# Designing a minibinder for the gliding motility lipoprotein GldH

The target is GldH from Flavobacteriales: MFRLKKSYFLLITLLLFSCGKPPVVQTLISNVDEVWWQDSALSVDVSILDTSNVYRVSFQLRHTSEYPYSNLFLFRYVLSETQTEYQDTVEITLSNGGSWIGKGIGALKTINLPYHQNGVKFPRPGNYRFVFYHGMRDEPLKGIKDLALVIDSENLIN

The starting minibinder: GFLEELEAILEATGGDGDAAQRDLPALFAAYRPAYLELSEEERERERREVEAILRERMDPDDARWALKQYDRGVRPLPEEEIRRLFGQ

Modelled complex:
């Protein structure tokens, strides 16, 4: 017996419309321009509408071939309007055995890295700001070009 | 505790920033959960103790770097900095 009431028709329509979401892609505007002061933040704004989703968060780092180290320390923050929602310190490996891990022809190398090992759920809808500071001893640090943030919905796989 | 681990790293590295560049950030990051359980008064006292140890054991540039690693490793961003970063 398949009498479609208005409720069932609306529910079916909503299920069809929620079948997948486009990825959210953000690119940092580099304020460092290959000169990155320890107190200068790189930041990306993200708007989150659906907190029931699990998101896959990654970032892309671009650096010159003249970057002087095999690694990069980052202090990472995720901010809402009033508080720090997440904070950590990570060490990024940029070269192995004298070879850059990042890809690219010429002087610019691009490396893609997960932001978090697992999927991420946001606690509330709204704007979030992802913030990066470098933790290297250099002041300023030379050779970092920019950073991009990529956010995608993991729920599309299930 | 934490201050003893800090002193141990500084002893083992001779207070040299290049030698300590992995161990200090790692110590501070691992310490953060315990730091967050401190009162504001306890946090301020600890910061003064950390700064004093760093300035005694490291040259000025390295001590300044290490104190920044501590601040960034353990502390939530101050509300003023959040407002500036969020553009308010």

All structures and binding effects described here are computed, and none is measured.

## Helices 4 and 5 and the loop between them

Round 1. Should the paired changes P76→I and I82→M be avoided?

Prediction: Yes, binding drops sharply. In the starting binder, loop residue P76 only grazes target Q87, while I82 in helix 5 rests on target L79, T82 and Q83. The variant has no reliably modelled placement on the target. Losing proline's rigidity or isoleucine's compact shape could matter, but the effects cannot be separated. The starting sequence remains the working design.

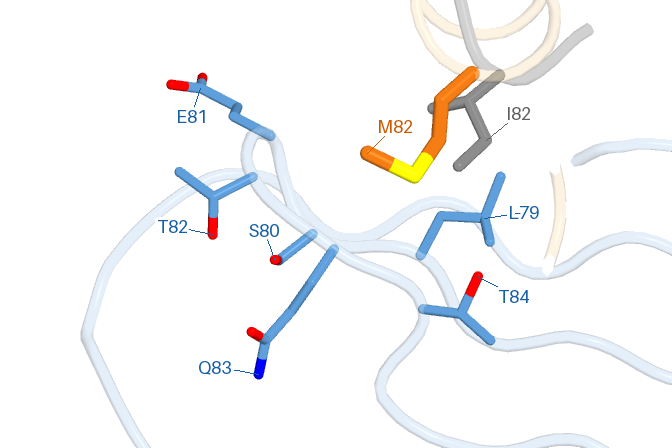
I82→M near target L79, T82 and Q83, with the old side chain in gray, the new one in orange and target residues in blue. Each close-up shows one of several predicted models, with close polar atoms joined by dashes; a bond that most other predictions lack is treated as absent in the text.

Round 2. Does the L77→K variant lose affinity for the target?

Prediction: Yes, affinity is lost. The binder's loop leucine lies against target Y77 and L79. Lysine keeps these contacts, packs against and hydrogen-bonds to target Y133, and makes a backbone hydrogen bond to target T84. The additions may not repay the cost of placing a charge on a largely nonpolar patch. Leucine stays.

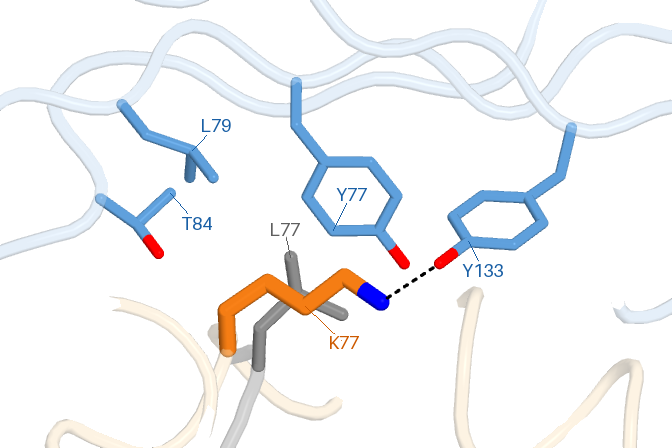
L77→K among target Y77, L79, T84 and Y133.

Round 3. Does R72→N enhance affinity over the working design?

Prediction: No, affinity is greatly diminished. From helix 4, binder R72 forms a salt bridge with target D39, hydrogen-bonds to the backbone of target Q38 and lies against target F75 and Y133. Its own backbone bonds to target Y77 and Q87. With asparagine, no dependable complex emerges, probably because a short, neutral side chain lacks both the reach and the charge. Arginine stays.

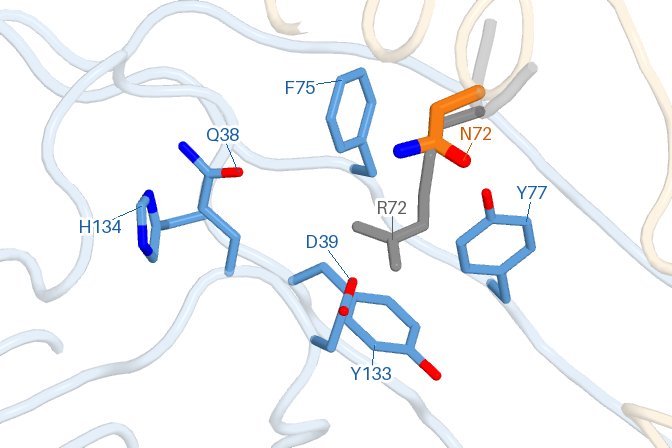
R72→N with target Q38, D39, F75, Y77 and Y133.

Round 4. Should R75→L be avoided?

Prediction: Yes, binding drops. This binder loop position hydrogen-bonds to target Q87 through its backbone, with either side chain. Nearby, however, binder R72 loses its backbone bond to target Y77, which suggests that leucine subtly alters how the loop sits. The change is discarded.

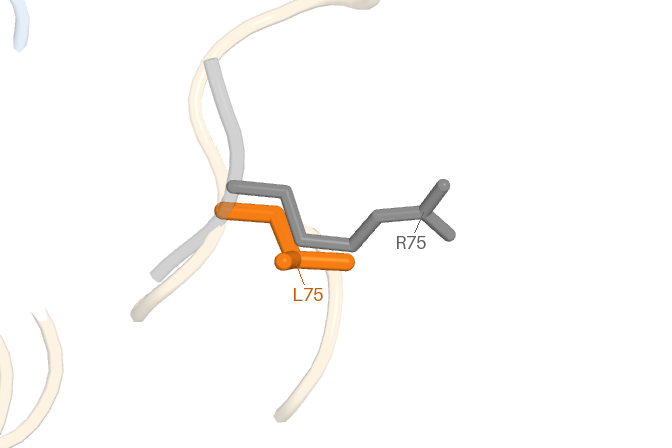
R75→L in the binder loop, with no target residue close enough to draw.

## Helix 2 and the middle of the interface

Round 5. Does the A29→N variant lose affinity for the target?

Prediction: No, affinity is roughly preserved. Alanine in helix 2 just brushes target T89, whereas asparagine packs against it and hydrogen-bonds to its backbone. Binder Q69 also gains a bond to the backbone of target G135. Meanwhile, binder R22 leaves target F73, and binder R72 loses its bond to target Q38. Gains and losses seem to cancel, and the working design keeps alanine.

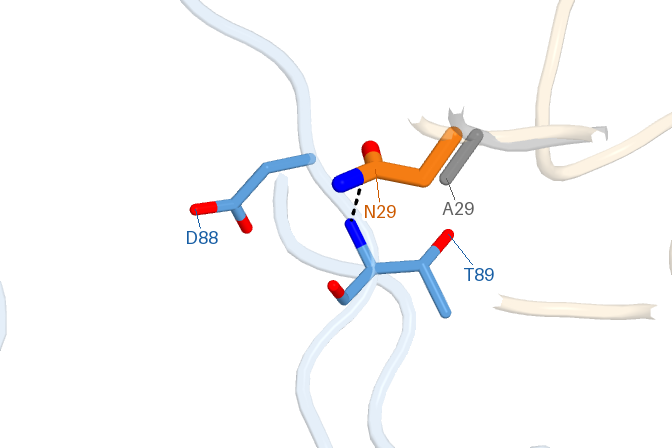
A29→N beside target D88 and T89.

Round 6. Does R75→P enhance affinity over the working design?

Prediction: Yes, it is enhanced. The backbone hydrogen bond to target Q87 persists and no contact is added. Proline restricts backbone motion, so it may hold the loop in a shape suited to binding, something neither arginine nor leucine can enforce. P75 joins the working design.

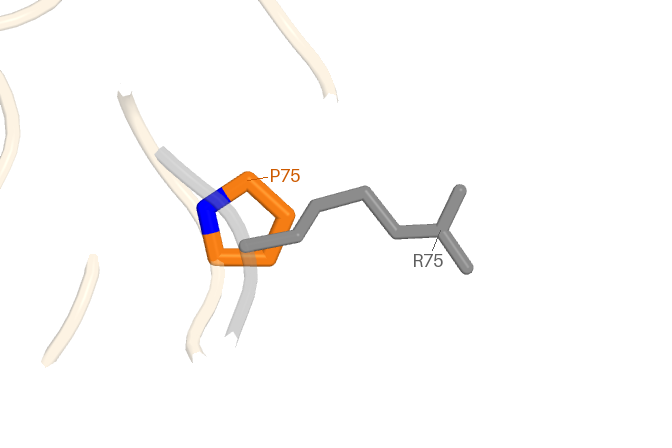
R75→P in the binder loop, with no target residue close enough to draw.

Round 7. Should the combination of Y31→H and Q69→M be avoided?

Prediction: No, it boosts binding. Position 31 in helix 2 has no lasting contact with the target as either residue. In helix 4, Q69 packs on target F75, and methionine covers both F75 and G135. Binder Q21 gains contact with target M136 and a bond to the backbone of target R137, while binder L77 loses touch with target L79.

A flexible, nonpolar methionine plausibly suits an aromatic ring better than a polar amide does, but the credit belongs to the pair. Both changes are kept.

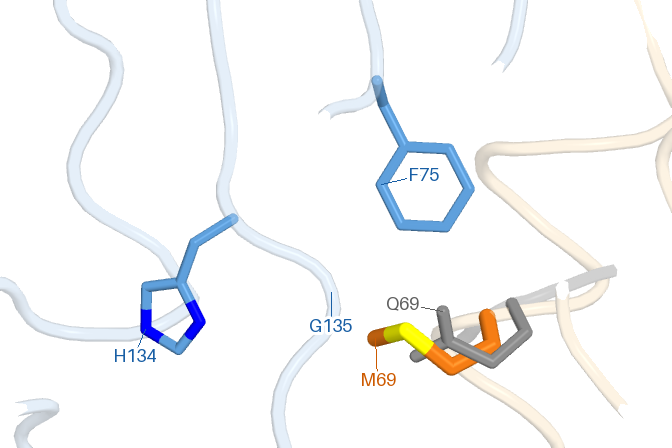
Q69→M beside target F75, H134 and G135.

Round 8. Does the Y35→H variant lose affinity for the target?

Prediction: No, it gains affinity. Neither tyrosine nor histidine at this helix 2 position touches the target consistently, and elsewhere binder A29 loses its packing on target T89. The contacts do not explain the gain, though an effect on the binder's own fold is possible. H35 is carried forward.

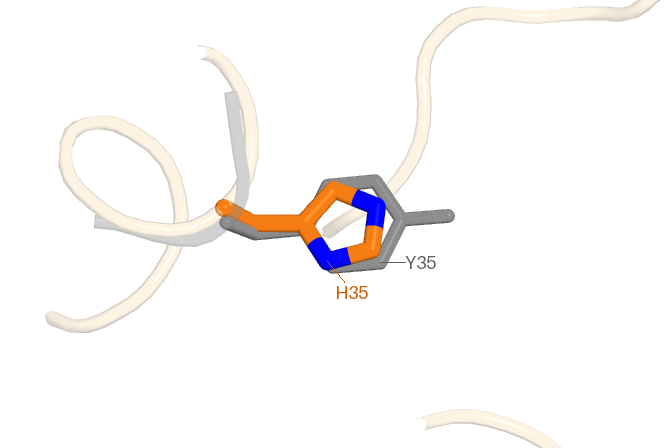
Y35→H in helix 2, with no target residue close enough to draw.

## Helix 4 and its neighbors

Round 9. Do R72→A and L85→I together enhance affinity over the working design?

Prediction: No, affinity is greatly diminished. Alanine still touches target F75 and makes a backbone bond to target T89, but arginine's links to target Q38, D39, Y77, Q87 and Y133 vanish. In helix 5, L85 packs on target L79 and Y133 and bonds through its backbone to target R129. Isoleucine instead meets target E85 and the backbone of target K121.

The binder shifts on the target, and its R32, W65 and F86 also lose contacts. Round 3 makes the missing arginine a likely cause, although isoleucine may contribute. Neither change is kept.

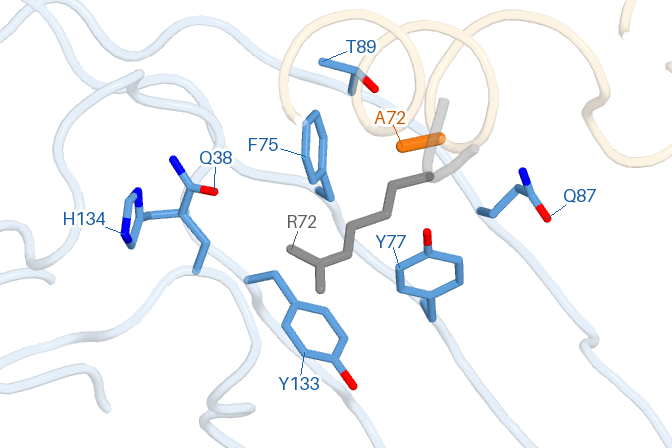
R72→A with target Q38, F75, Y77, Q87, T89 and Y133.

Round 10. Should D62→E be avoided?

Prediction: Not necessarily, as it is about neutral. Both acids form a salt bridge from helix 4 to target R137, whose long, flexible side chain can presumably accommodate either length. The working design retains aspartate.

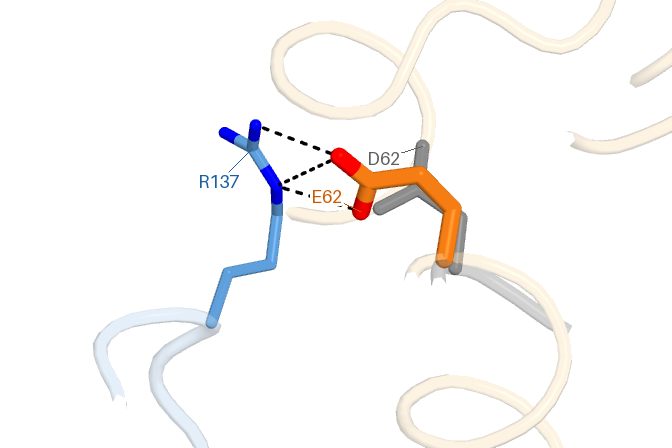
D62→E opposite target R137.

Round 11. Does the variant with W65→F and R72→V lose affinity for the target?

Prediction: Yes, much affinity is lost. Binder W65 in helix 4 rests on target M136 and R137 and hydrogen-bonds to the backbone of target G135 and M136. Phenylalanine still packs there but has no ring NH to donate. Valine at 72 keeps the backbone bonds and touches target F75 and Y77, yet gives up target Q38, D39 and Y133. Binder Q21 and P25 also switch partners.

Both changes remove polar interactions, so nonpolar packing alone appears insufficient, though their shares of the loss are unknown. Both are discarded.

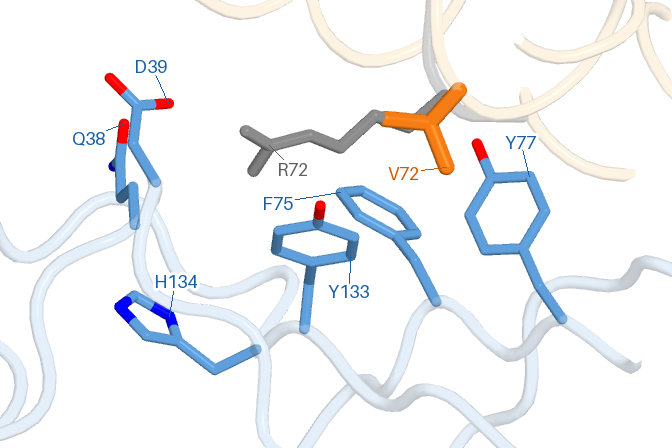
R72→V with target Q38, D39, F75, Y77 and Y133.

Round 12. Do W65→Y and G73→L together enhance affinity over the working design?

Prediction: No, affinity falls steeply. Tyrosine packs along target G135, M136 and R137 and keeps the bond to the G135 backbone, but loses the one to M136. Binder G73 in helix 4 only skims target F75, Q87 and T89, whereas leucine presses on F75 and T89. Binder Q21 moves from target M136 and R137 to target F73, which binder P25 leaves. The added bulk may disturb a close fit, but either change could be responsible. Neither is kept.

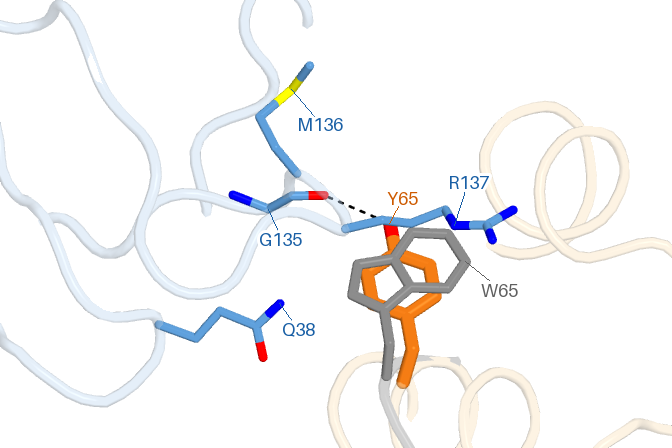
W65→Y beside target Q38, G135, M136 and R137.

Round 13. Should G73→S be avoided?

Prediction: Yes, binding drops sharply. Serine grazes target F75, Q87 and T89 just as glycine does, so the contacts offer no explanation. The position may need glycine's minimal size or its backbone freedom just before the loop, and either would also fit round 12. Glycine stays.

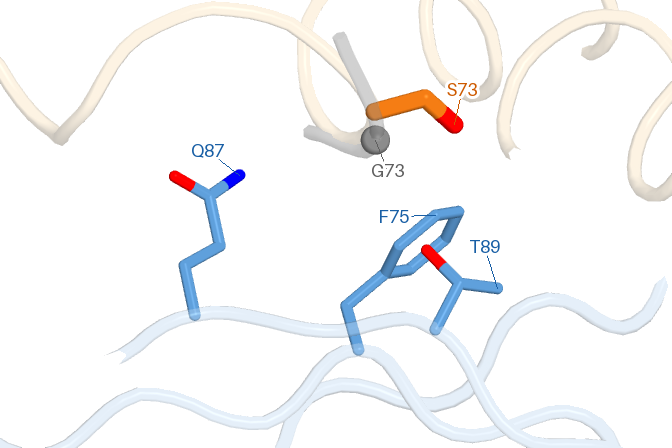
G73→S near target F75, Q87 and T89.

## Helices 2 and 5 at the edges of the site

Round 14. Does the variant with G17→R and I82→A lose affinity for the target?

Prediction: Yes, the loss is large. In the working design, G17 in helix 2 lightly touches target R137, and I82 in helix 5 packs on target Q83. The variant cannot be placed on the target with confidence. The new arginine might repel R137, and alanine might leave a gap in the packing of helix 5. The pair is discarded without showing which matters more.

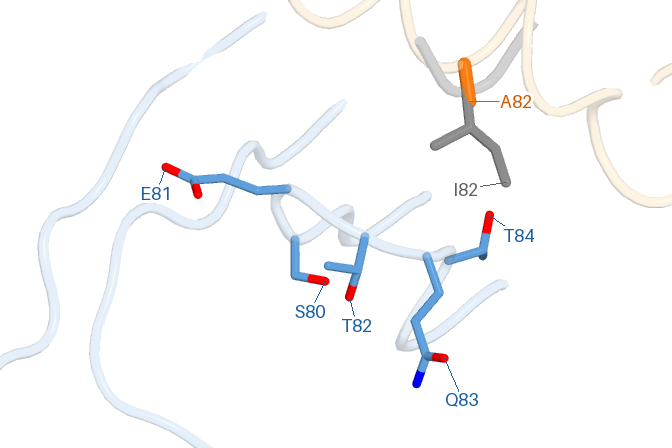
I82→A near target E81, T82, Q83 and T84.

Round 15. Do G17→A and D18→Y together enhance affinity over the working design?

Prediction: Yes, it is enhanced. In helix 2, alanine packs on target R137 where glycine only brushes it, and tyrosine replaces aspartate's salt bridge to R137 with packing. Binder A26 and A29 settle onto target F73 and T89, respectively, while binder W65 loses its bond to target G135.

Alanine favors helices, and an aromatic ring can lie well against arginine. Either effect may help, and binder D62 still supplies an opposing charge. Both changes are kept.

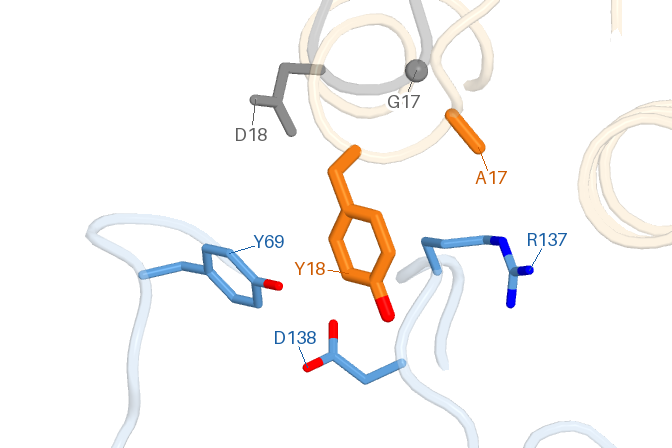
G17→A and D18→Y near target Y69, R137 and D138.

## What GldH wants from a binder

The best design carries G17→A, D18→Y, Y31→H, Y35→H, Q69→M and R75→P. Its interface is modelled with confidence, and it is predicted to bind far better than the starting design.

Its sequence: GFLEELEAILEATGGDAYAAQRDLPALFAAHRPAHLELSEEERERERREVEAILRERMDPDDARWALKMYDRGVPPLPEEEIRRLFGQ

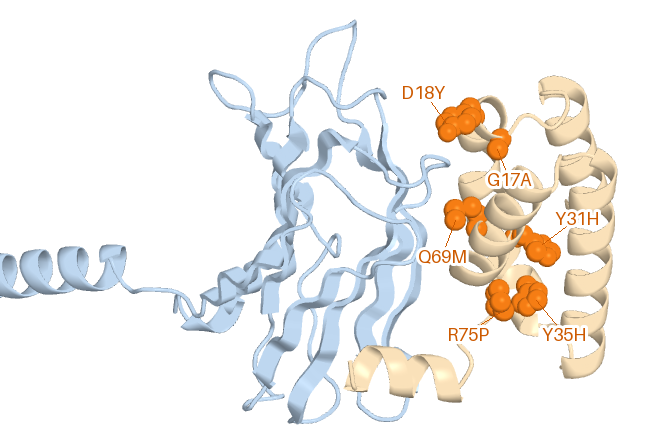
The final complex, with the target in pale blue, the binder in pale orange and side chains that differ from the start as orange spheres.

At the center, the predictions favor arginine at binder position 72, long enough to cross target F75 and Y133 and charged to pair with target D39. They favor glycine at 73, proline at 75 and nonpolar leucine at 77. Methionine at 69 and histidine at 31 are supported as a pair, and histidine at 35 is favored without a lasting target contact.

Around target M136 and R137, the predictions favor combining charge with packing: either acid at binder position 62, alanine and tyrosine together at 17 and 18, and probably tryptophan at 65. In helix 5, nonpolar I82, L85 and F86 cover the region around target L79, Q83 and R129. Keeping them is prudent, though none is tested alone.

The predictions disfavor shortening binder R72, adding a side chain at 73, and placing leucine at 75 or lysine at 77. Extra contacts alone do not reliably improve predicted binding to this target, and the shape of the binder's backbone appears to matter too.